# Shaping a nanobody against a bacterial HPr domain

The site on this bacterial HPr domain-containing protein poses a mixed chemical problem: its largely helical surface sets oily side chains among polar and charged ones. A binder must cover the former without stranding the latter away from water or a partner.

Target sequence: MIRREVTIKNPTGLHLRPAGIFCNTASYYKCSVAFQYGNTTANAKSVLSVLGACIKSGDVITLICEGEDEEEAMEAMIKAIDDGLGE

Starting nanobody (VHH): QVQLQESGGGLVQPGGSLRLSCAASGFTDSISILSWVRQAPGEGREWVSYIFTDDGEPYYARSVKGRFTIARDNVKNTLYLLMDSLKSDDTAVYYCARNDLFVEDLSASLHWGQGTQVTVSS

A model of the two together, with the target as the first chain:
């Protein structure tokens, strides 16, 4: 299991397009990919769960990857976020 | 049932060009992400490019931006990847993938093709 704090920096946060990219990136990996915000943990592979979290620009979330490809998944998720999630 | 079939791979010299095609069948009303993903020997998967099915807005990995172009033909239901200025680093099996957003059963949301080999060799 790997945990990393990341700041969502793109202008719209995890709105439809960034949420779709976030979810799509997570979906390519076999491990579980989740994120924590406040006291809630959500499934990063579910676009409905990502949208329901209402993550805004500037919010900090904790990525949680657990499984055989957890390191690759974490690297890909951080890269996608640093690239701006399509913004 | 969604089915994806890639074609257009082959052997090409550095600096060369290829066009990959992905024929899709099976229909859904939901917004989807159509993607090209590649895997080089002994490495993990690397997403290359994707497009949303509702507005056709394309997105590219930094490693291919400016060299690759993703396009969709809505009439033929075909996804393309136009690859220019190919490098040895681009050698990989290229897969097309479809992620159907807003489905309740996540095991049914992601569909993969069988892959097509691209080899860039001097």
């Amino acid at each position: 299991m790997i945990r990393r704090e990341v700041t969502i920096k793109n202008p719209t946060g995890l709105h439809l397009r960034p949420a779709g990219i976030f979810c799509n990136t997570a979906s390519y990996y076999k491990c579980s990919v989740a994120f924590q915000y406040g006291n809630t943990t959500a499934n990063a592979k579910s676009v409905l769960s990502v949208l329901g979290a209402c993550i805004k620009s500037g919010d900090v979330i904790t990525l949680i990857c657990e499984g055989e490809d957890e390191e690759e998944a974490m690297e890909a998720m951080i890269k996608a976020i640093d690239d701006g999630l399509g913004e | 049932q969604v089915q994806l079939q890639e074609s257009g791979g082959g052997l090409v010299q550095p600096g060369g060009s290829l066009r990959l095609s992905c024929a899709a069948s099976g229909f859904t009303d939901s917004i989807s992400i159509l993607s090209w993903v590649r895997q080089a020997p002994g490495e993990g998967r690397e997403w290359v490019s994707y497009i949303f099915t509702d507005d056709g807005e394309p997105y590219y990995a930094r490693s291919v931006k400016g060299r690759f172009t993703i396009a969709r033909d809505n009439v033929k239901n075909t996804l393309y990847l136009l690859m220019d200025s190919l490098k040895s680093d681009d050698t990989a099996v290229y897969y097309c993938a479809r992620n159907d957003l807003f489905v309740e059963d996540l095991s049914a949301s992601l569909h993969w093709g069988q892959g097509t080999q691209v080899t860039v060799s001097s």

All structures here are computer models, and all outcomes are calculated from them rather than measured. Numbering is sequential along each chain, not by an antibody scheme. Residues belong to the binder unless marked as the target's.

## 1. F52W and L106E

F52 in CDR2 rests on target R17, G20 and I21, and L106 in CDR3 on target S46. What do F52W and L106E do?

Prediction: This is a better predicted binder and becomes the current lead. W52 keeps the same partners, perhaps covering them more fully, while E106 has no steady contact. Neither change can be credited alone.

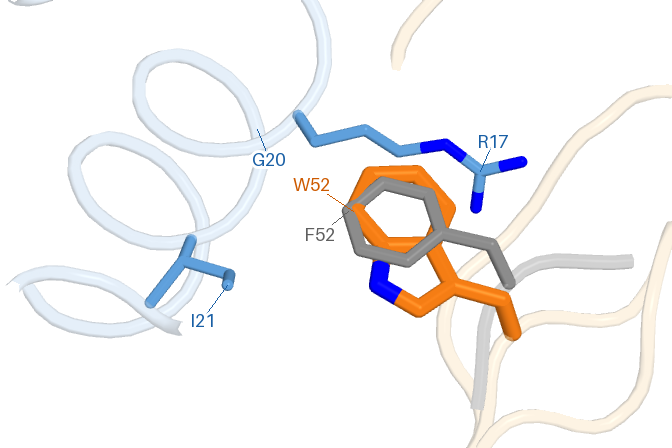
F52W beside target R17, G20 and I21, with the old side chain gray, the new one orange and target residues blue. Dashes in these pictures mark polar contacts in a single prediction; a bond that most other predictions lack is treated as absent in the text.

## 2. Y50W and E104V

Y50 in CDR2 touches target I21, while E104 in CDR3 has no steady partner. How do Y50W and E104V fare?

Prediction: The calculation disfavors them. W50 still meets target I21 and V104 stays unengaged, so the contacts leave the result unexplained.

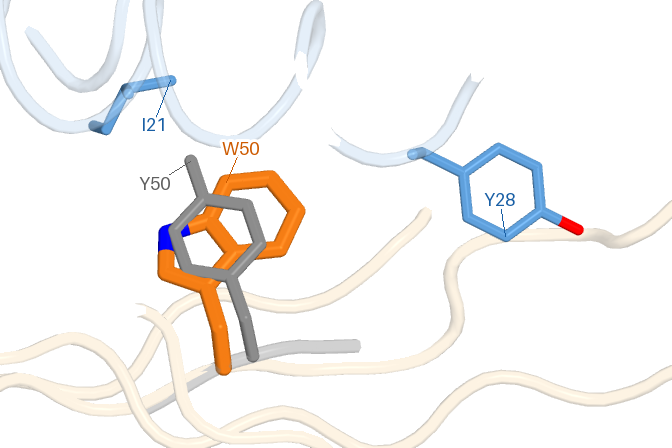
Y50W beside target I21 and Y28.

## 3. D54R and Y59P

In CDR2, D54 forms a salt bridge with target R17, and Y59 lies against target I21 and G86. What follows from D54R and Y59P?

Prediction: They are predicted to diminish binding. Both positions disengage, and D55 also loses its bridge to target R17. Like charges probably repel, and proline may distort the backbone.

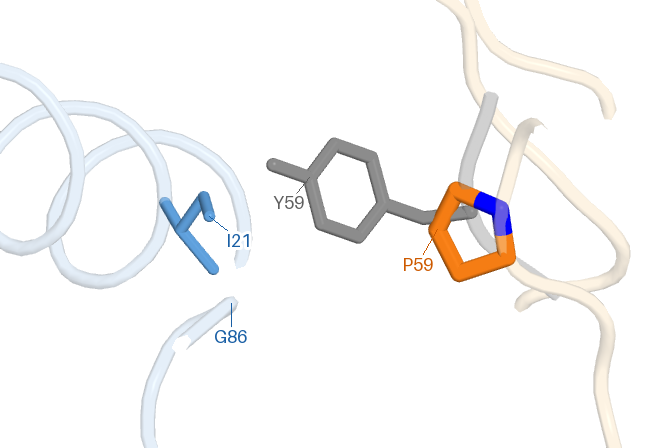
Y59P beside target I21 and G86.

## 4. D54E and F102W

D54 pairs with target R17, and F102 in CDR3 covers target L16 and V47. What happens with D54E and F102W?

Prediction: The result is a predicted loss. W102 adds target L51, but E54 only grazes target R17, suggesting that the bridge depends on length as well as charge.

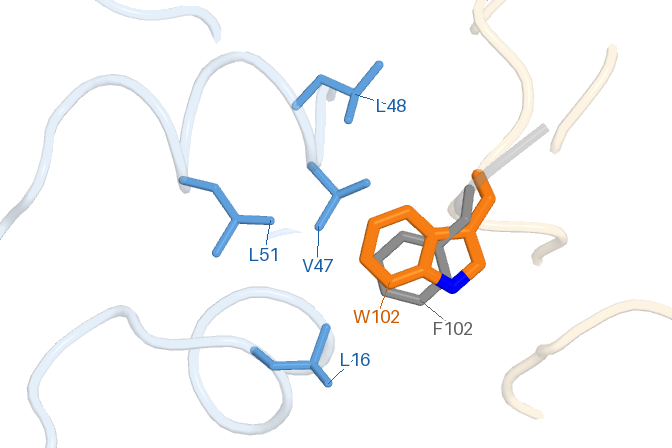
F102W among target L16, V47, L48 and L51.

## 5. Y50L and N99F

Y50 touches target I21, and N99 in CDR3 hydrogen-bonds to target N24. How do Y50L and N99F compare?

Prediction: They bring a predicted gain, and both are carried forward. L50 keeps target I21, while F99 spans target C23, N24, S27 and V47. Framework E46 gains a salt bridge to target K79. The ring's broad coverage plausibly outweighs the lost hydrogen bond, though L50 may contribute too.

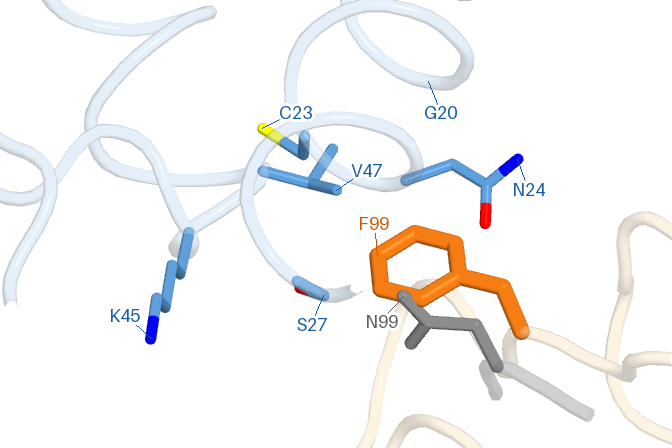
N99F among target C23, N24, S27 and V47.

## 6. L50T and D54P

L50 meets target I21, and D54 bridges to target R17. What do L50T and D54P do?

Prediction: This is a far poorer predicted binder, with no reliably modelled arrangement. Losing both oily surface and a negative charge may be responsible.

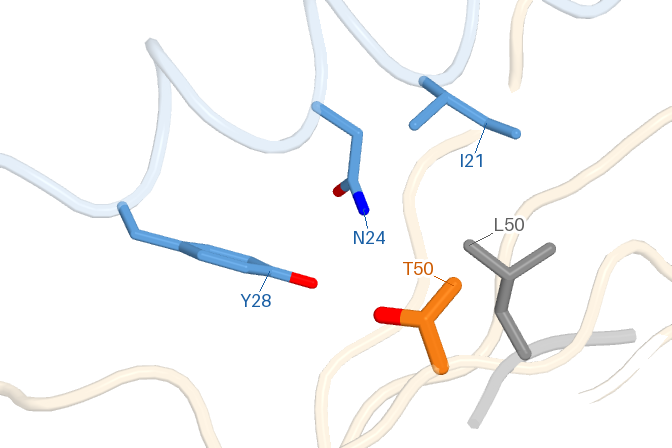
L50T beside target I21, N24 and Y28.

## 7. F99L and L110T

In CDR3, F99 covers target C23, N24, S27 and V47, and L110 touches target S27 and Y28. What comes of F99L and L110T?

Prediction: The calculation strongly disfavors this candidate. L99 reaches only target C23 and N24, and T110 just brushes target S27. The smaller side chains probably leave this patch underfilled.

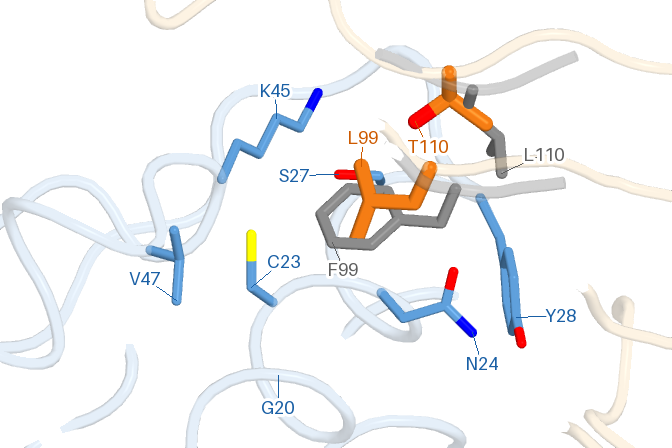
F99L and L110T near target C23, N24, S27, Y28 and V47.

## 8. I33N and L110K

I33 in CDR1 sits on target G20, I21 and N24, and L110 on target S27 and Y28. How do I33N and L110K fare?

Prediction: A large predicted loss follows. N33 hydrogen-bonds to target N24, and K110 to the backbone of target K45 while leaving target Y28. Polar groups must shed water to make such bonds, which may not repay the lost packing.

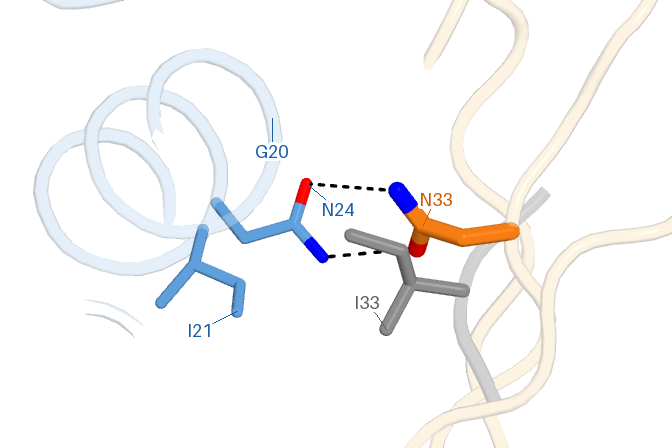
I33N beside target G20, I21 and N24.

## 9. F99S and L110H

F99 contacts target C23, N24, S27 and V47, while L110 contacts target S27 and Y28. What about F99S and L110H?

Prediction: They are predicted to diminish binding sharply. S99 hydrogen-bonds to target N24, and H110 to target S27 and the target K45 backbone. Again, hydrogen bonds seem a poor substitute for nonpolar coverage.

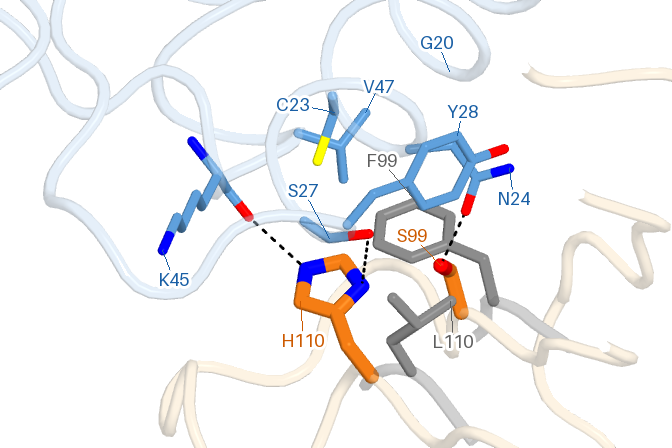
F99S and L110H near target N24, S27, Y28 and K45.

## 10. L50Y and F99S

L50 rests on target I21, and F99 on target C23, N24, S27 and V47. What happens with L50Y and F99S?

Prediction: This candidate is a much poorer predicted binder. It cannot be placed reliably on the target, so blaming the missing ring at 99 remains an inference.

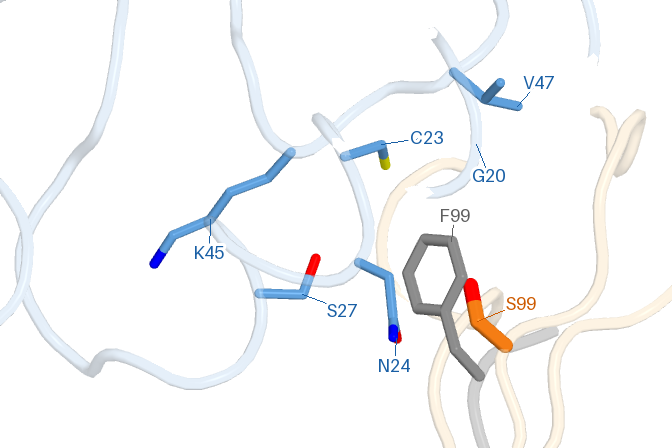
F99S among target C23, N24, S27 and V47.

## 11. L50Y and G56N

L50 touches target I21, while G56 in CDR2 has no steady contact. How do L50Y and G56N fare?

Prediction: The pair is disfavored by the calculation. Y50 still meets target I21 and N56 stays free, but the bridge from E46 to target K79 disappears. Leucine may fit better, although replacing a flexible glycine could also matter. The loss is milder than in candidate 10, which casts further suspicion on F99S.

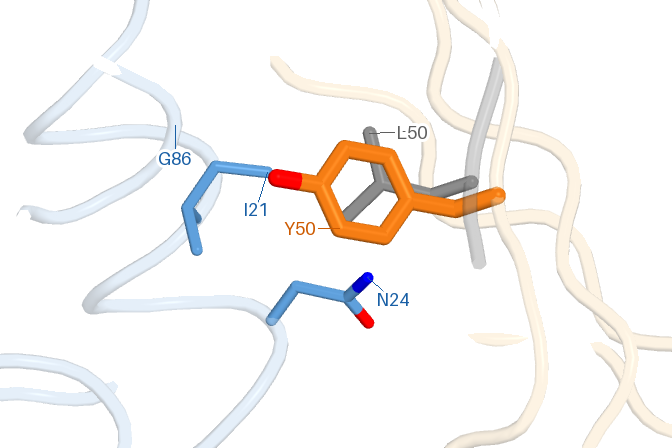
L50Y beside target I21, N24 and G86.

## 12. W52E and E106S

In the current lead, W52 lies against target R17, and E106 hydrogen-bonds to target N43. What do W52E and E106S do?

Prediction: The predicted loss is large, and no dependable complex emerges. Aromatic faces pair well with arginine, and another acid may not replace that support, though E106S could share the blame.

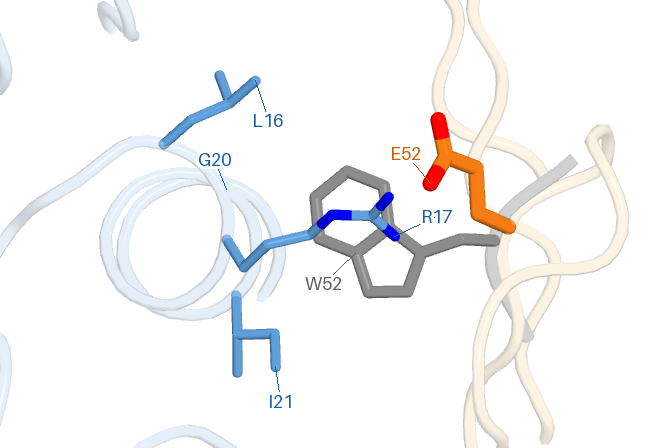
W52E, laid onto the earlier design's pose, near target L16, R17, G20 and I21.

## 13. I33S and S35I

In CDR1, I33 covers target G20, I21 and N24, while S35 skims target N24 and Y28. What follows from I33S and S35I?

Prediction: They are strongly disfavored by the calculation, and the binder's placement is uncertain. Serine may leave a gap at 33, while branched isoleucine may crowd 35.

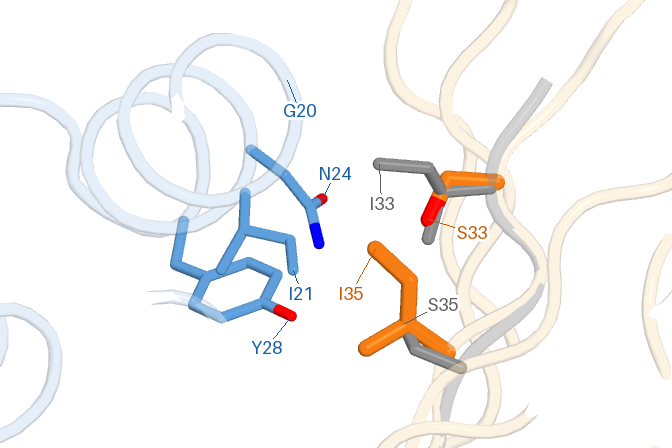
I33S and S35I, laid onto the earlier design's pose, near target G20, I21, N24 and Y28.

## 14. D54T and L110Y

D54 pairs with target R17, and L110 meets target S27 and Y28. How do D54T and L110Y compare?

Prediction: They make a far poorer predicted binder. T54 loses the salt bridge, Y110 keeps only target S27, and F99 slips off target V47. The missing charge and a bulky ring disturbing its neighbors could both contribute.

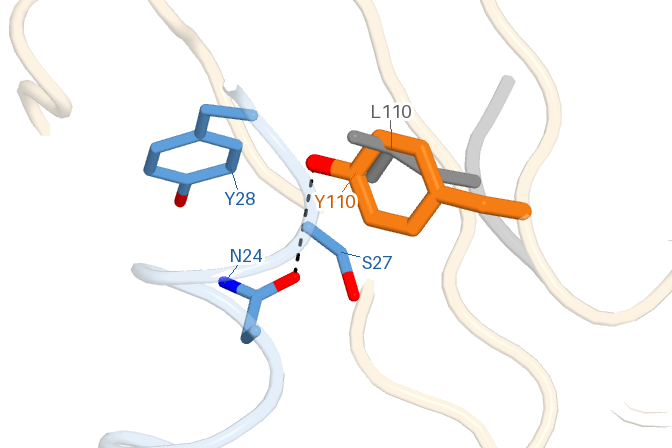
L110Y beside target N24, S27 and Y28.

## 15. L101F and E106Y

In CDR3, L101 touches target G20 and V47, and E106 bonds to target N43. What comes of L101F and E106Y?

Prediction: Binding is predicted to diminish greatly. F101 keeps only target V47, and Y106 trades its hydrogen bond for contact with target L48. F102 loses target V47 and L48, suggesting that the new rings displace an existing one.

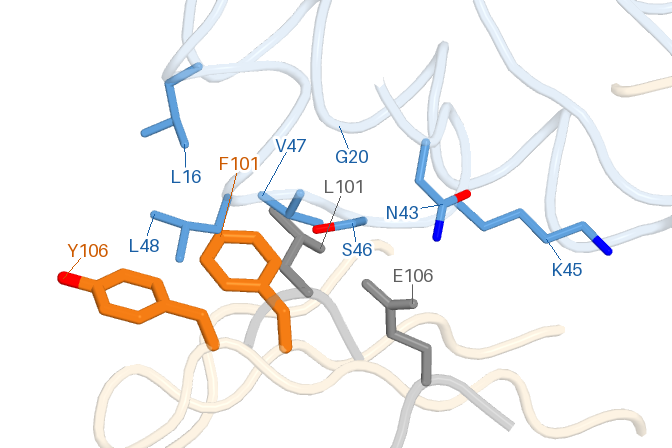
L101F and E106Y near target G20, N43, V47 and L48.

## 16. S35V and Y59Q

S35 lightly touches target N24 and Y28, and Y59 rests on target G86. What happens with S35V and Y59Q?

Prediction: This gives a large predicted loss, without a trustworthy model of the complex. Like candidate 13, it may reflect crowding at 35, but the lost ring at 59 is another possible cause.

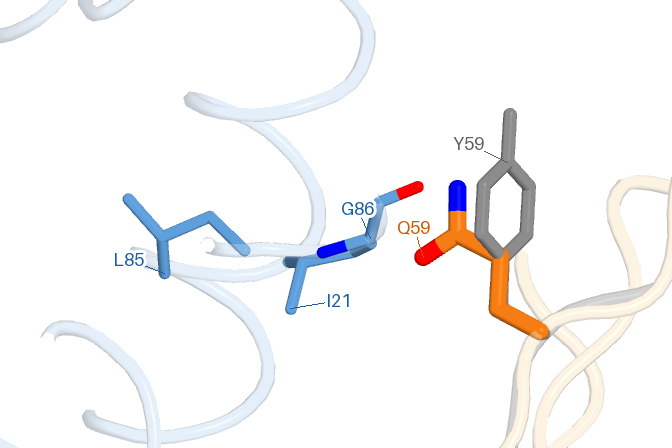
Y59Q, laid onto the earlier design's pose, near target I21, L85 and G86.

## 17. D54L and E106D

D54 bridges to target R17, and E106 hydrogen-bonds to target N43. How do D54L and E106D fare?

Prediction: The calculation disfavors them. L54 has no steady partner, and D106 merely brushes target S46. Leucine cannot form a salt bridge, and aspartate is probably too short to reach target N43.

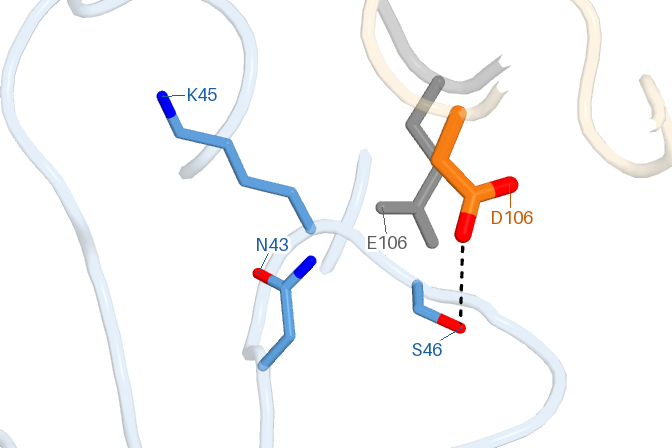
E106D beside target N43, K45 and S46.

## 18. L34M and E57S

Neither L34 in CDR1 nor E57 in CDR2 steadily contacts the target. What do L34M and E57S do?

Prediction: They are predicted to boost binding, and both are kept. M34 makes no steady contact and S57 only grazes target R17, so the contacts do not explain the gain.

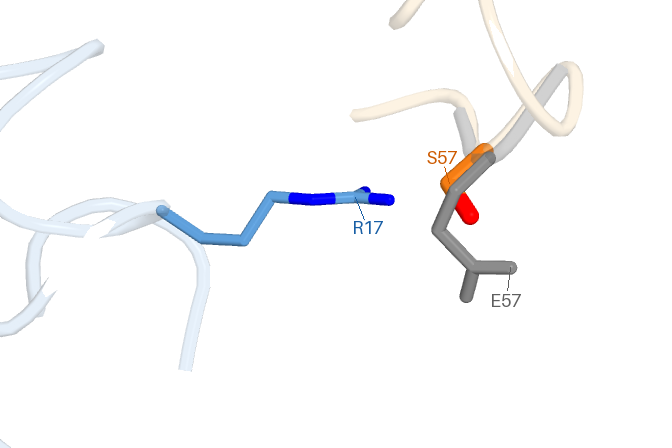
E57S beside target R17.

## What this target wants from a binder

Candidate 18 is the best overall, carrying L34M, Y50L, F52W, E57S, N99F and L106E. It is a far better predicted binder than the start, with an interface modelled at moderate confidence.

Final sequence: QVQLQESGGGLVQPGGSLRLSCAASGFTDSISIMSWVRQAPGEGREWVSLIWTDDGSPYYARSVKGRFTIARDNVKNTLYLLMDSLKSDDTAVYYCARFDLFVEDESASLHWGQGTQVTVSS

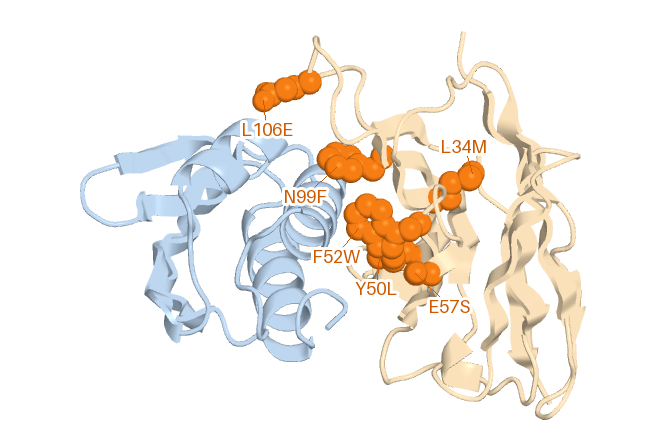
The whole final complex, with the target pale blue, the binder pale orange and side chains that differ from the start as orange spheres.

Because changes come in pairs, preferences at single positions are inferences. The predictions favor nonpolar coverage of the target helix from G20 to Y28: phenylalanine at 99, isoleucine at 33 and leucines at 50 and 110, with framework V37, W47 and W112 around target Y28. L101 and F102 extend that coverage to the oily patch around target V47.

At the edges, they favor W52 and aspartates at 54 and 55 against target R17, Y59 against target G86, and glutamate at 106 reaching target N43 and S46. Framework E46 and R62 pair with target K79 and D83, respectively.

The predictions disfavor candidates that replace D54, put small or polar residues at 33, 99 or 110, place branched side chains at 35, or add rings at 101 and 106 together. In these models, a new hydrogen bond does not make up for lost central packing.